The binder covers a largely helical, acid-rich patch of a tyrosine-protein phosphatase, where glutamates and aspartates surround a few hydrophobic side chains and short stretches of loop lie along the edge.

The target sequence is: MLDMHAHILPGVDDGPETVAESLALLEKAESEGITDIIATSHAYSPHYDVPKQQVLQGLEQLKAEMQKEKLNLQLQTGQEIRIHDKVVERIESGEALTLANSKYVLIELPSSGIPAYTVSVIQGMLNLNKVPIIAHPERNRAIAEKPSRLGRLITHGALAQITSGSLVGHFGKNVQRLSMQLVEANLVHAYGTDVHNLETRPAFFEEGLDQLDKHGHHDFADILLENNARILTNEDFILLEPQAIEKKKWWQFIG

The starting design, a helical minibinder of 63 residues, is: MDLSPRDRRRALRYARFAIRQVERNAGNDAVQAEIADHLERYLRAFGLDLDLAEAREWVERNQ

Folding the sequences together gives this model.
């Protein structure tokens, strides 16, 4: 299985600080049935901006250490790209990395909102035959306030990644409820851990899928894992028809 | 096979995924063999000694 969103490079962002910490994350991932991980260090973020060459060099070094530890994971190149007005130019020039050298690009929105230029960036990426995947939309305040805002981004051709930790309730019950609603409404398409460490930001890769299975949603879990695999082969995702997020009506409580 | 309910879900989930990947790689024997080998090793960690054909039957019986 693929994890398409992980902070595994040591000492470059808010992920692991040391090679030993990175190897511990990889050992945990292997034990969960993960065969491939895309390294998605922060790029163009307010606090961290890991350039392409640092990603490539960090992966080379980490692969060498994995061989010494006999870990059998495949590490792929990538970035978690903070959305900004020049992102399309940076993808076109090759300065910014796609996920696993595919057409898919992991885009992070600010947690507080959706920038006014977001649709223009989506359209610009699609004109380059690149497909934006919005990272962890369930953790965005504007989307939490009005989930139809994500639906509009998807109508413009964006995809979205749901986070394992959200499904298990690691970010609270409101994020957990929204994450399940987004899965049920076909408003998310890929599955990632956004792992940073084993303590405060653990992977929860299997636990997140268990939450879907317990709610009778093993078909949604299977589609998310299938779409993840299609990143590696650069194939189109399985897309189900988006649904409106159902709100309970007051008459349902009267009788 | 006396798996815990959680371990049974984990094993079935991986087996369904691996079987789909084998099917998507029809005509690529090397990739199919690699996927089958990973599946067999993963299932063996649960105490399941199943090859790919046995895993398909097991998944069908245990849905």
């Amino acid at each position: 299985m693929l994890d398409m969103h992980a902070h595994i490079l040591p000492g470059v962002d808010d992920g692991p600080e040391t090679v030993a910490e990175s190897l511990a994350l990889l050992e945990k991932a292997e034990s969960e049935g993960i065969t491939d991980i895309i390294a998605t260090s922060h790029a163009y973020s307010p606090h961290y901006d890991v350039p392409k060459q640092q990603v490539l060099q960090g992966l080379e070094q980490l692969k060498a250490e994995m061989q010494k530890e006999k870990l059998n994971l495949q590490l792929q190149t990538g970035q978690e790209i903070r959305i900004h007005d020049k992102v399309v130019e940076r993808i076109e020039s090759g300065e910014a990395l796609t996920l696993a050298n595919s057409k898919y690009v992991l885009i992070e929105l600010p947690s507080s909102g959706i920038p006014a230029y977001t649709v223009s960036v989506i359209q610009g990426m699609l004109n380059l035959n690149k497909v934006p995947i919005i990272a962890h939309p369930e953790r965005n305040r504007a989307i939490a306030e009005k989930p139809s805002r994500l639906g509009r981004l998807i109508t413009h051709g964006a995809l979205a990644q749901i986070t394992s930790g959200s499904l298990v309730g690691h970010f609270g019950k409101n994020v957990q409820r929204l994450s399940m609603q987004l899965v049920e409404a076909n408003l998310v398409h890929a599955y990632g851990t956004d792992v940073h460490n084993l303590e405060t930001r653990p992977a929860f890769f299997e636990e997140g899928l268990d939450q879907l299975d317990k709610h009778g949603h093993h078909d949604f879990a299977d589609i998310l894992l299938e779409n993840n695999a299609r990143i590696l082969t650069n194939e189109d995702f399985i897309l189900l028809e988006p649904q409106a997020i159902e709100k309970k009506k007051w008459w349902q409580f009267i009788g | 096979m006396d798996l815990s309910p959680r371990d049974r879900r984990r094993a079935l989930r991986y087996a369904r995924f691996a079987i789909r990947q084998v099917e998507r790689n029809a005509g690529n024997d090397a990739v199919q063999a690699e996927i089958a080998d990973h599946l067999e090793r993963y299932l063996r960690a649960f105490g399941l000694d199943l090859d790919l054909a046995e895993a398909r039957e097991w998944v069908e019986r245990n849905q």

All structures and binding effects here are computed predictions, and none is an experimental result.

The binder's first helix makes most of the contacts. Its Arg6, Arg10, Arg13, Arg16 and Arg24 pair with target carboxylates, while its Phe17 rests on the target's Met1, Leu225 and Ala229. Each mutant is built on the running best and compared with it. Mutations are always in the binder, and residues numbered above 63 always belong to the target.

Arg13Phe with Tyr42Ile scores below the starting design. Arg13 forms salt bridges with Asp210 and Asp213, hydrogen-bonds to the Glu206 backbone and lies against Leu209 and Leu225. Tyr42, on the second helix, hydrogen-bonds to Glu206 and covers the target's Gly33. Neither replacement can supply those polar bonds, and the mutant has no reliable predicted placement.

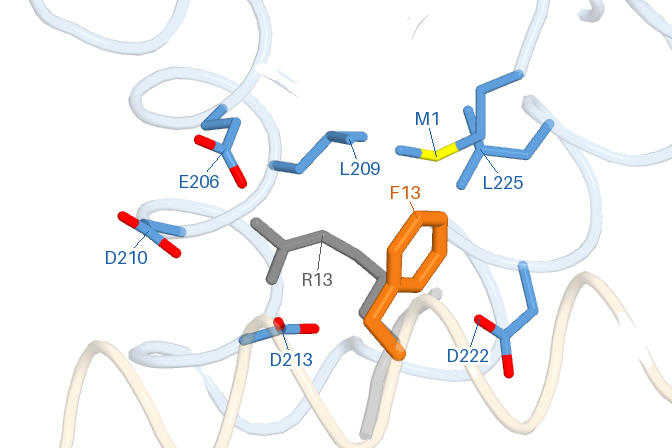
Arg13Phe overlaid on the earlier pose near Asp210, Asp213 and Leu225, with the old side chain gray, the new one orange and target residues blue. The close-ups each come from a single predicted structure, whose polar contacts are dashed; the text follows the consensus of the predictions, so the two can differ.

Arg13Asn alone also scores below the start, again without a dependable pose. Asparagine is polar but short and neutral, which suggests that the site needs arginine's reach, its charge or both.

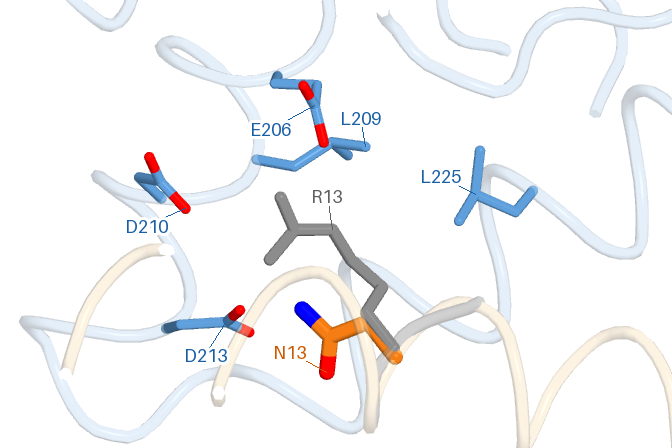
Arg13Asn on the earlier pose, with Glu206, Asp210 and Asp213.

Tyr14Phe, Arg16Val and Phe17Lys together score below the start. They remove a hydroxyl near the target's Met1 and Gly33, take away the charge paired with Asp222, and put a charge where Phe17 meets hydrophobic residues. The docking becomes uncertain, and the three effects cannot be separated.

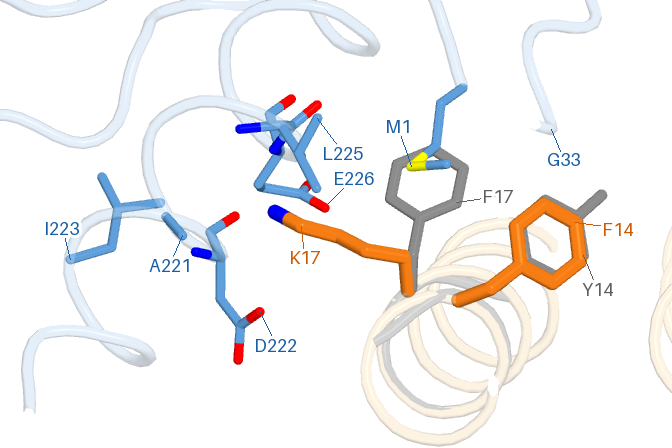
Phe17Lys and Tyr14Phe on the earlier pose, near the target's Met1, Gly33 and Leu225.

Tyr14Asp scores below the start, too. The tyrosine ring lies over the target's Met1 and Gly33, and with aspartate no convincing pose emerges. A small anion is probably poor cover for that spot, especially on an acidic surface.

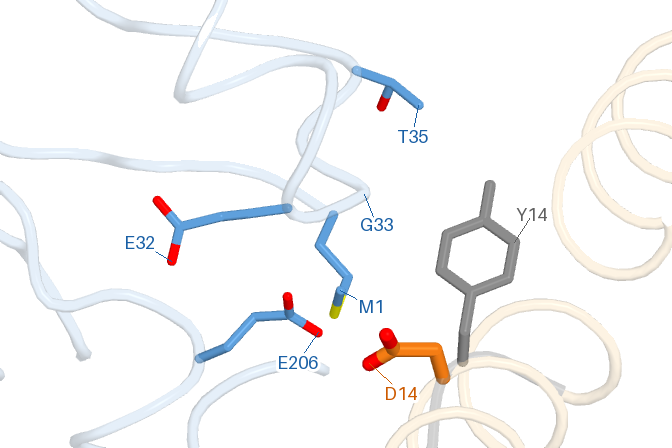
Tyr14Asp on the earlier pose, beside the target's Met1, Glu32 and Gly33.

Arg24His scores far above the start and becomes the running best. Arg24, late in the first helix, pairs with Glu226 and Glu235 but sits close to the like-charged Arg230. Histidine instead rests on Thr233, and the whole binder shifts. Its Arg9 picks up Asp213 and His218, Arg13 loses Leu209 and Asp210, and Tyr14 leaves the target's Met1. Given that rearrangement, the local contacts alone do not explain the gain.

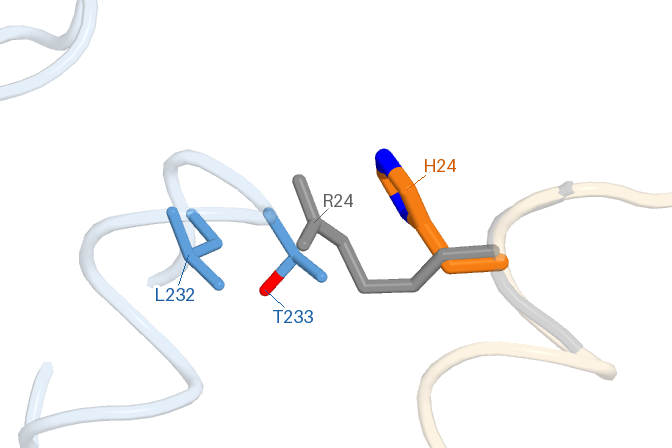
Arg24His near Leu232 and Thr233, with the old binder laid onto the new pose.

Combining Arg6Phe, Arg20Asp and Tyr42Ser scores far below the running best. In the shifted pose, Arg6 pairs with Asp210, Arg20 pairs with Glu226 and Glu235, and Tyr42 covers the target's Gly33. The mutant cannot be placed reliably. Losing two cations and adding an anion plausibly hurts here, though the missing ring may matter too.

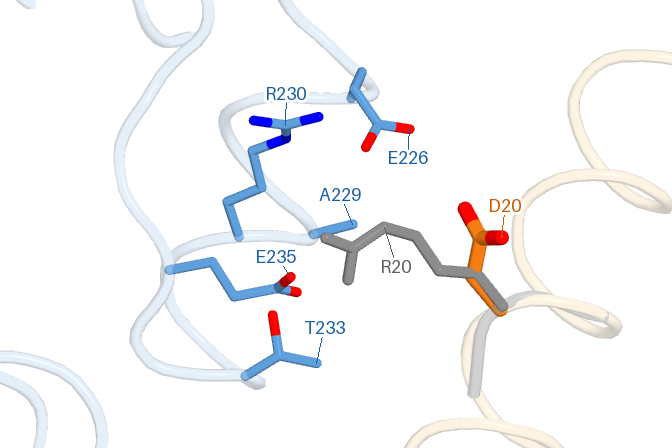
Arg20Asp on the earlier pose, with Glu226, Arg230 and Glu235.

Arg6Lys plus Phe46Lys scores above the running best, and both are carried forward. Lys6 only grazes Asp210, where arginine made a salt bridge, and Lys46 brushes Glu206, where phenylalanine had no stable contact. The binder shifts again: Arg10 takes up Asp210, Arg13 regains the Glu206 backbone, and Arg9 loses its hold on Asp213 and His218. The benefit may come from this reseating, but neither lysine can be credited separately.

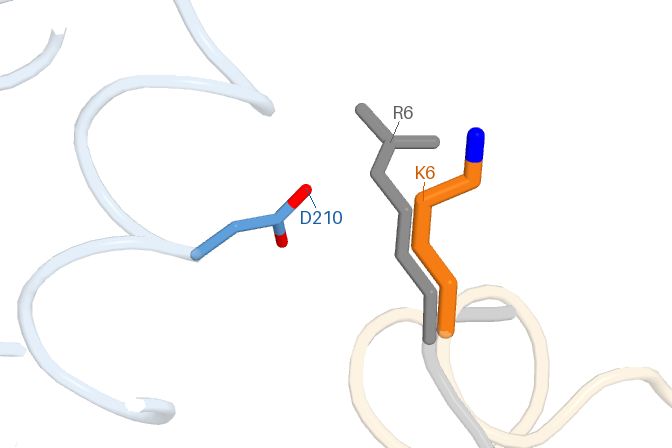
Arg6Lys beside Asp210, with the old binder laid onto the new pose.

The reversion His24Arg scores level with the running best, so histidine stays. His24 by now hydrogen-bonds to Glu235 and lies against it. Arginine restores salt bridges to Glu226 and Glu235, along with the closeness to Arg230, and the binder's Arg20 pairs with Asp222 and Glu226. More salt bridges need not mean stronger predicted binding, and histidine's earlier advantage seems to depend on context.

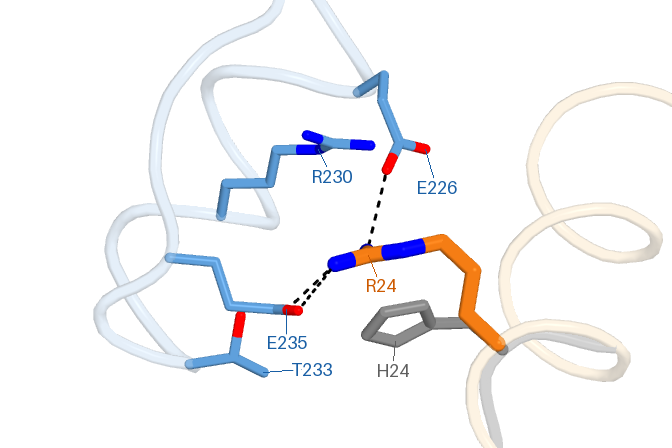
His24Arg among Glu226, Arg230, Thr233 and Glu235.

Arg20Asp with His24Asn scores far below the running best. Arg20 only skims Asp222 and Glu226, and aspartate makes no lasting contact. Asn24 gives up the Glu235 hydrogen bond and just reaches Glu226. Farther off, Arg13 loses its bond to the Glu206 backbone. Charge repulsion and the lost bonds could each contribute.

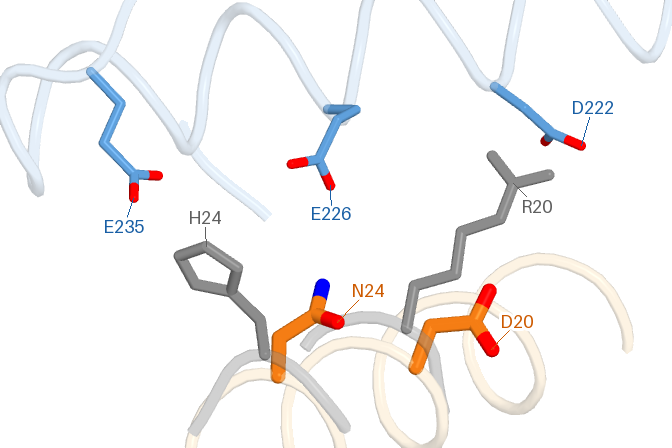
His24Asn and Arg20Asp, with Asp222, Glu226 and Glu235.

Arg10Pro likewise scores far below. Arg10 bridges both Glu206 and Asp210, whereas proline merely sits against Glu206, and Arg13 loses Asp210 as well. New salt bridges from the binder's Arg9, Arg20 and Lys46 do not compensate. The lost double pairing is a likely cause, and proline may also strain the helix.

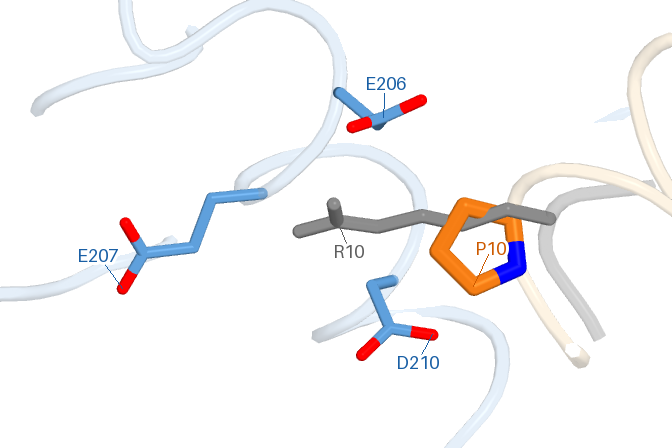
Arg10Pro beside Glu206, Glu207 and Asp210.

Ala30Gly, on the second helix, scores below the running best. Neither residue makes steady contact with the target, although Arg13's bond to the Glu206 backbone disappears. Glycine may loosen the helix, but the contacts offer no direct explanation.

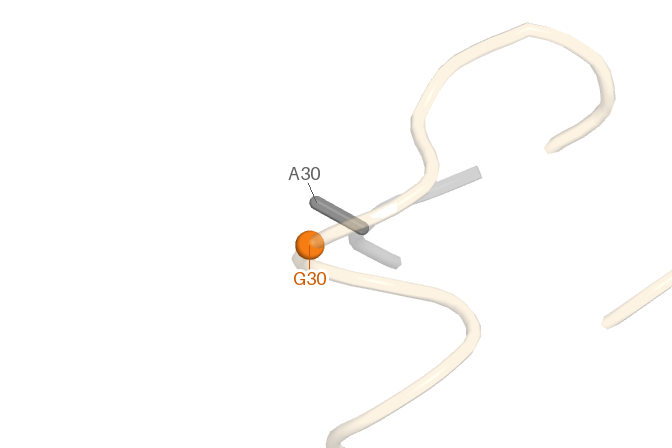
Ala30Gly, with no target residue close enough to draw.

With Arg20His, the design scores below the running best. Arginine's faint contacts with Asp222 and Glu226 dwindle to a brush with Glu226, and Arg13 again loses its backbone hydrogen bond. So small a local change leaves the cause unclear.

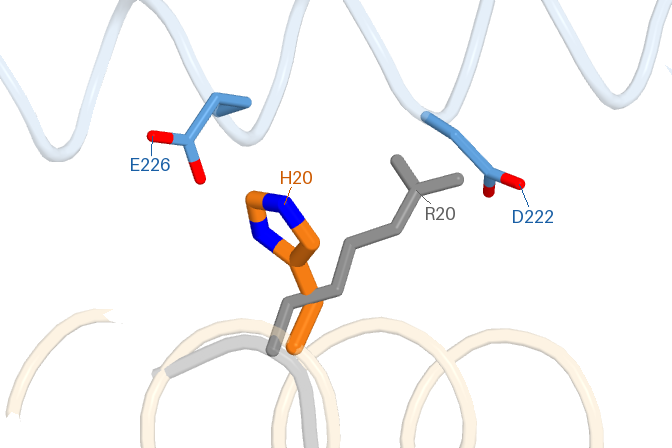
Arg20His near Asp222 and Glu226.

The triple mutant Arg9Ser, Arg20Asn and Arg41Thr scores above the running best and replaces it. Ser9 hydrogen-bonds to Asp213, which arginine only grazed. Asn20 stays in faint contact with Glu226, and Thr41 drops a marginal contact with Asn72. The serine bond is a plausible contributor, though it is not tested alone. Evidently the binder can spare three loosely engaged arginines, even against an acidic target.

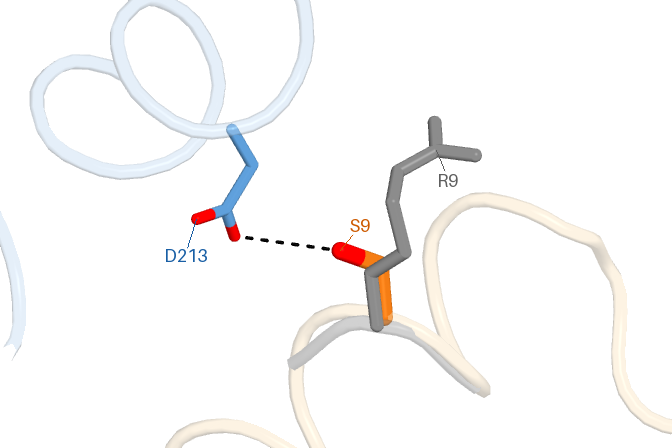
Arg9Ser next to Asp213.

Arg10Asn with Asn20Gln scores far below the new running best. Gln20 gains a hydrogen bond to Glu226, but Asn10 only leans on Glu206, with both salt bridges gone. Arg13 trades Asp210 and the Glu206 backbone for Asp222, and Tyr14 loses a hydrogen bond to the backbone of the target's Gly33. The resemblance to Arg10Pro points toward position 10, without isolating it.

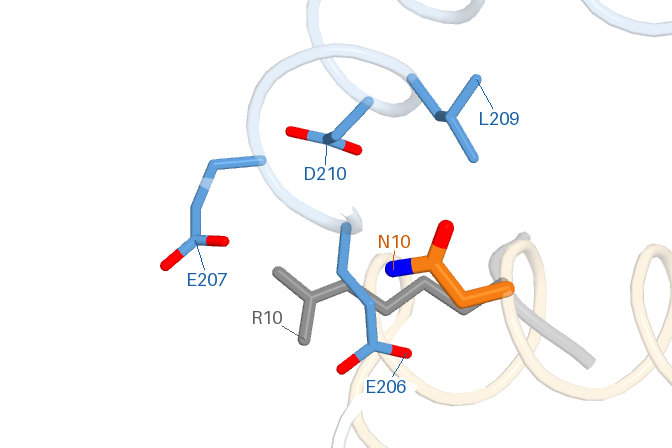
Arg10Asn with Glu206, Leu209 and Asp210.

Asn20Arg, His24Arg and Thr41Lys together score about even with the running best and are not kept. Arg20 settles against Glu226, Lys41 brushes Asn72, and Arg24 swaps histidine's hydrogen bond for salt bridges to Glu226 and Glu235. Its closeness to Arg230 may offset those attractions.

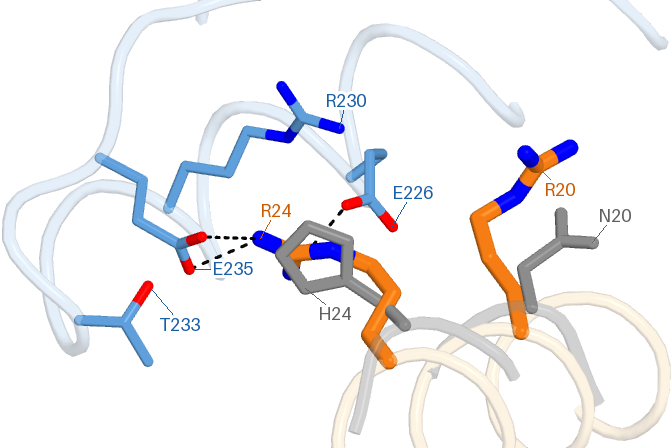
His24Arg and Asn20Arg near Glu226, Arg230 and Glu235.

Arg61Glu scores on a par with the running best, which stays as it is. Neither side chain engages the target from this spot on the third helix, which probably explains why a charge reversal is tolerated.

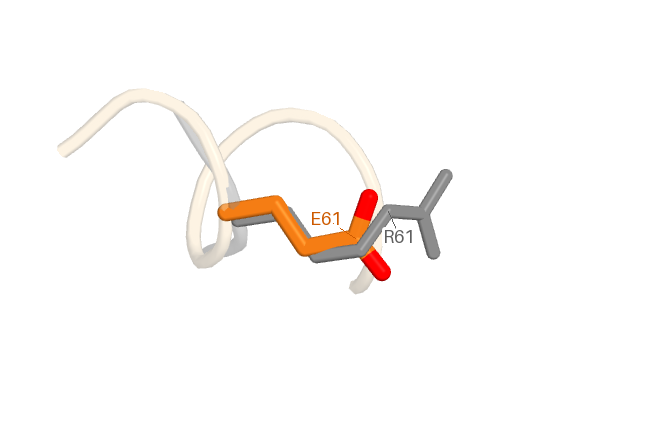
Arg61Glu, with no target residue near enough to show.

Tyr14Met scores about the same as the running best, and tyrosine is retained. Methionine still covers the target's Met1 and Gly33 but lacks the hydrogen bond to the Gly33 backbone, while the binder's His38 gains contact with that glycine. Set beside Tyr14Asp, this suggests that nonpolar cover matters more than the ring or its hydroxyl.

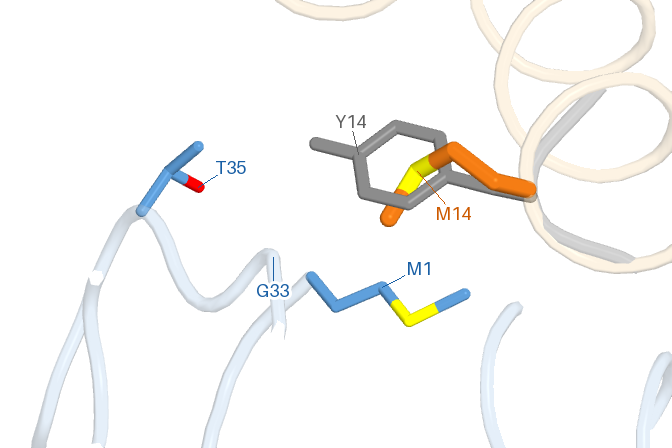
Tyr14Met against the target's Met1, Gly33 and Thr35.

Arg10Gln with Arg13Tyr scores far below the running best. Between them, the two arginines hold Glu206, Asp210 and Asp213. Both replacements can form hydrogen bonds, but neither is charged, and no trustworthy pose results. This fits the earlier losses at both positions.

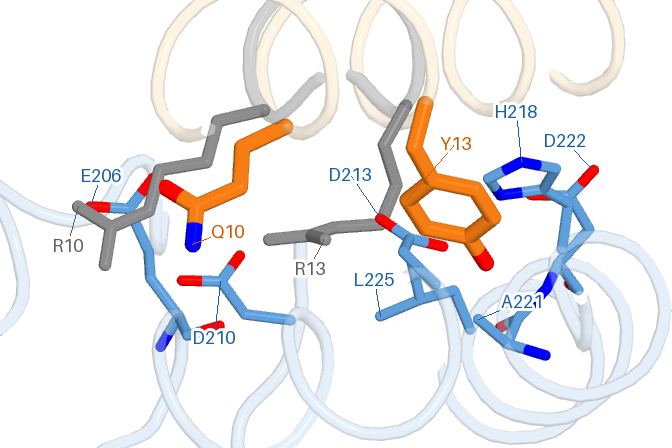
Arg13Tyr and Arg10Gln on the earlier pose, with Glu206, Asp210, Asp213 and Leu225.

The best design overall carries Arg6Lys, Arg9Ser, Arg20Asn, Arg24His, Arg41Thr and Phe46Lys. It scores far above the start and has a confidently predicted interface.

Its sequence is: MDLSPKDRSRALRYARFAINQVEHNAGNDAVQAEIADHLETYLRAKGLDLDLAEAREWVERNQ

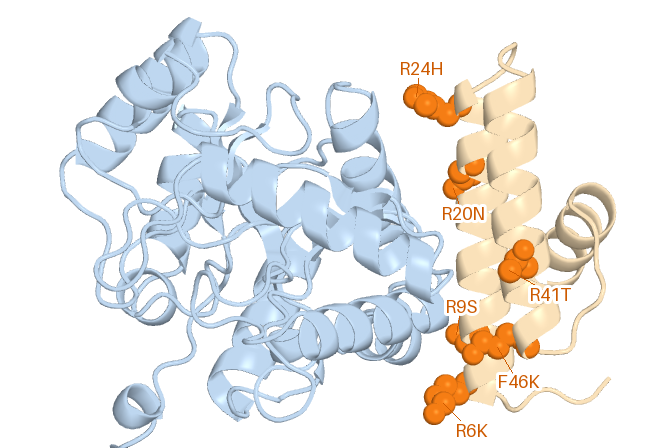
The final complex, with the target pale blue, the binder pale orange and the side chains that differ from the start as orange spheres.

Above all, the predictions favor arginines at binder positions 10 and 13, facing the target's Glu206, Asp210 and Asp213, with the stem of Arg13 lying on Leu209 and Leu225. Every mutant replacing either one scores lower. Position 14 suits a sizeable, mostly nonpolar side chain, tyrosine or methionine, over the target's Met1 and Gly33. The binder's Arg16 against Asp222, Phe17 on the hydrophobic patch and Tyr42 beside Glu206 look worth keeping, although they are only ever changed in combination. Its Gln21 bonds to Glu226 and its His38 rests on the target's Thr35, both untested.

At the margins, the predictions accept serine at 9 to hydrogen-bond with Asp213, asparagine or arginine at 20, and histidine or, in the later designs, arginine at 24 to meet Glu235. They disfavor aspartate at 14, histidine at 20, glycine at 30 and both combinations containing aspartate at 20. Positive charge appears most useful where it pairs firmly with the acidic cluster around Asp210, and adding more at the rim brings no consistent predicted gain.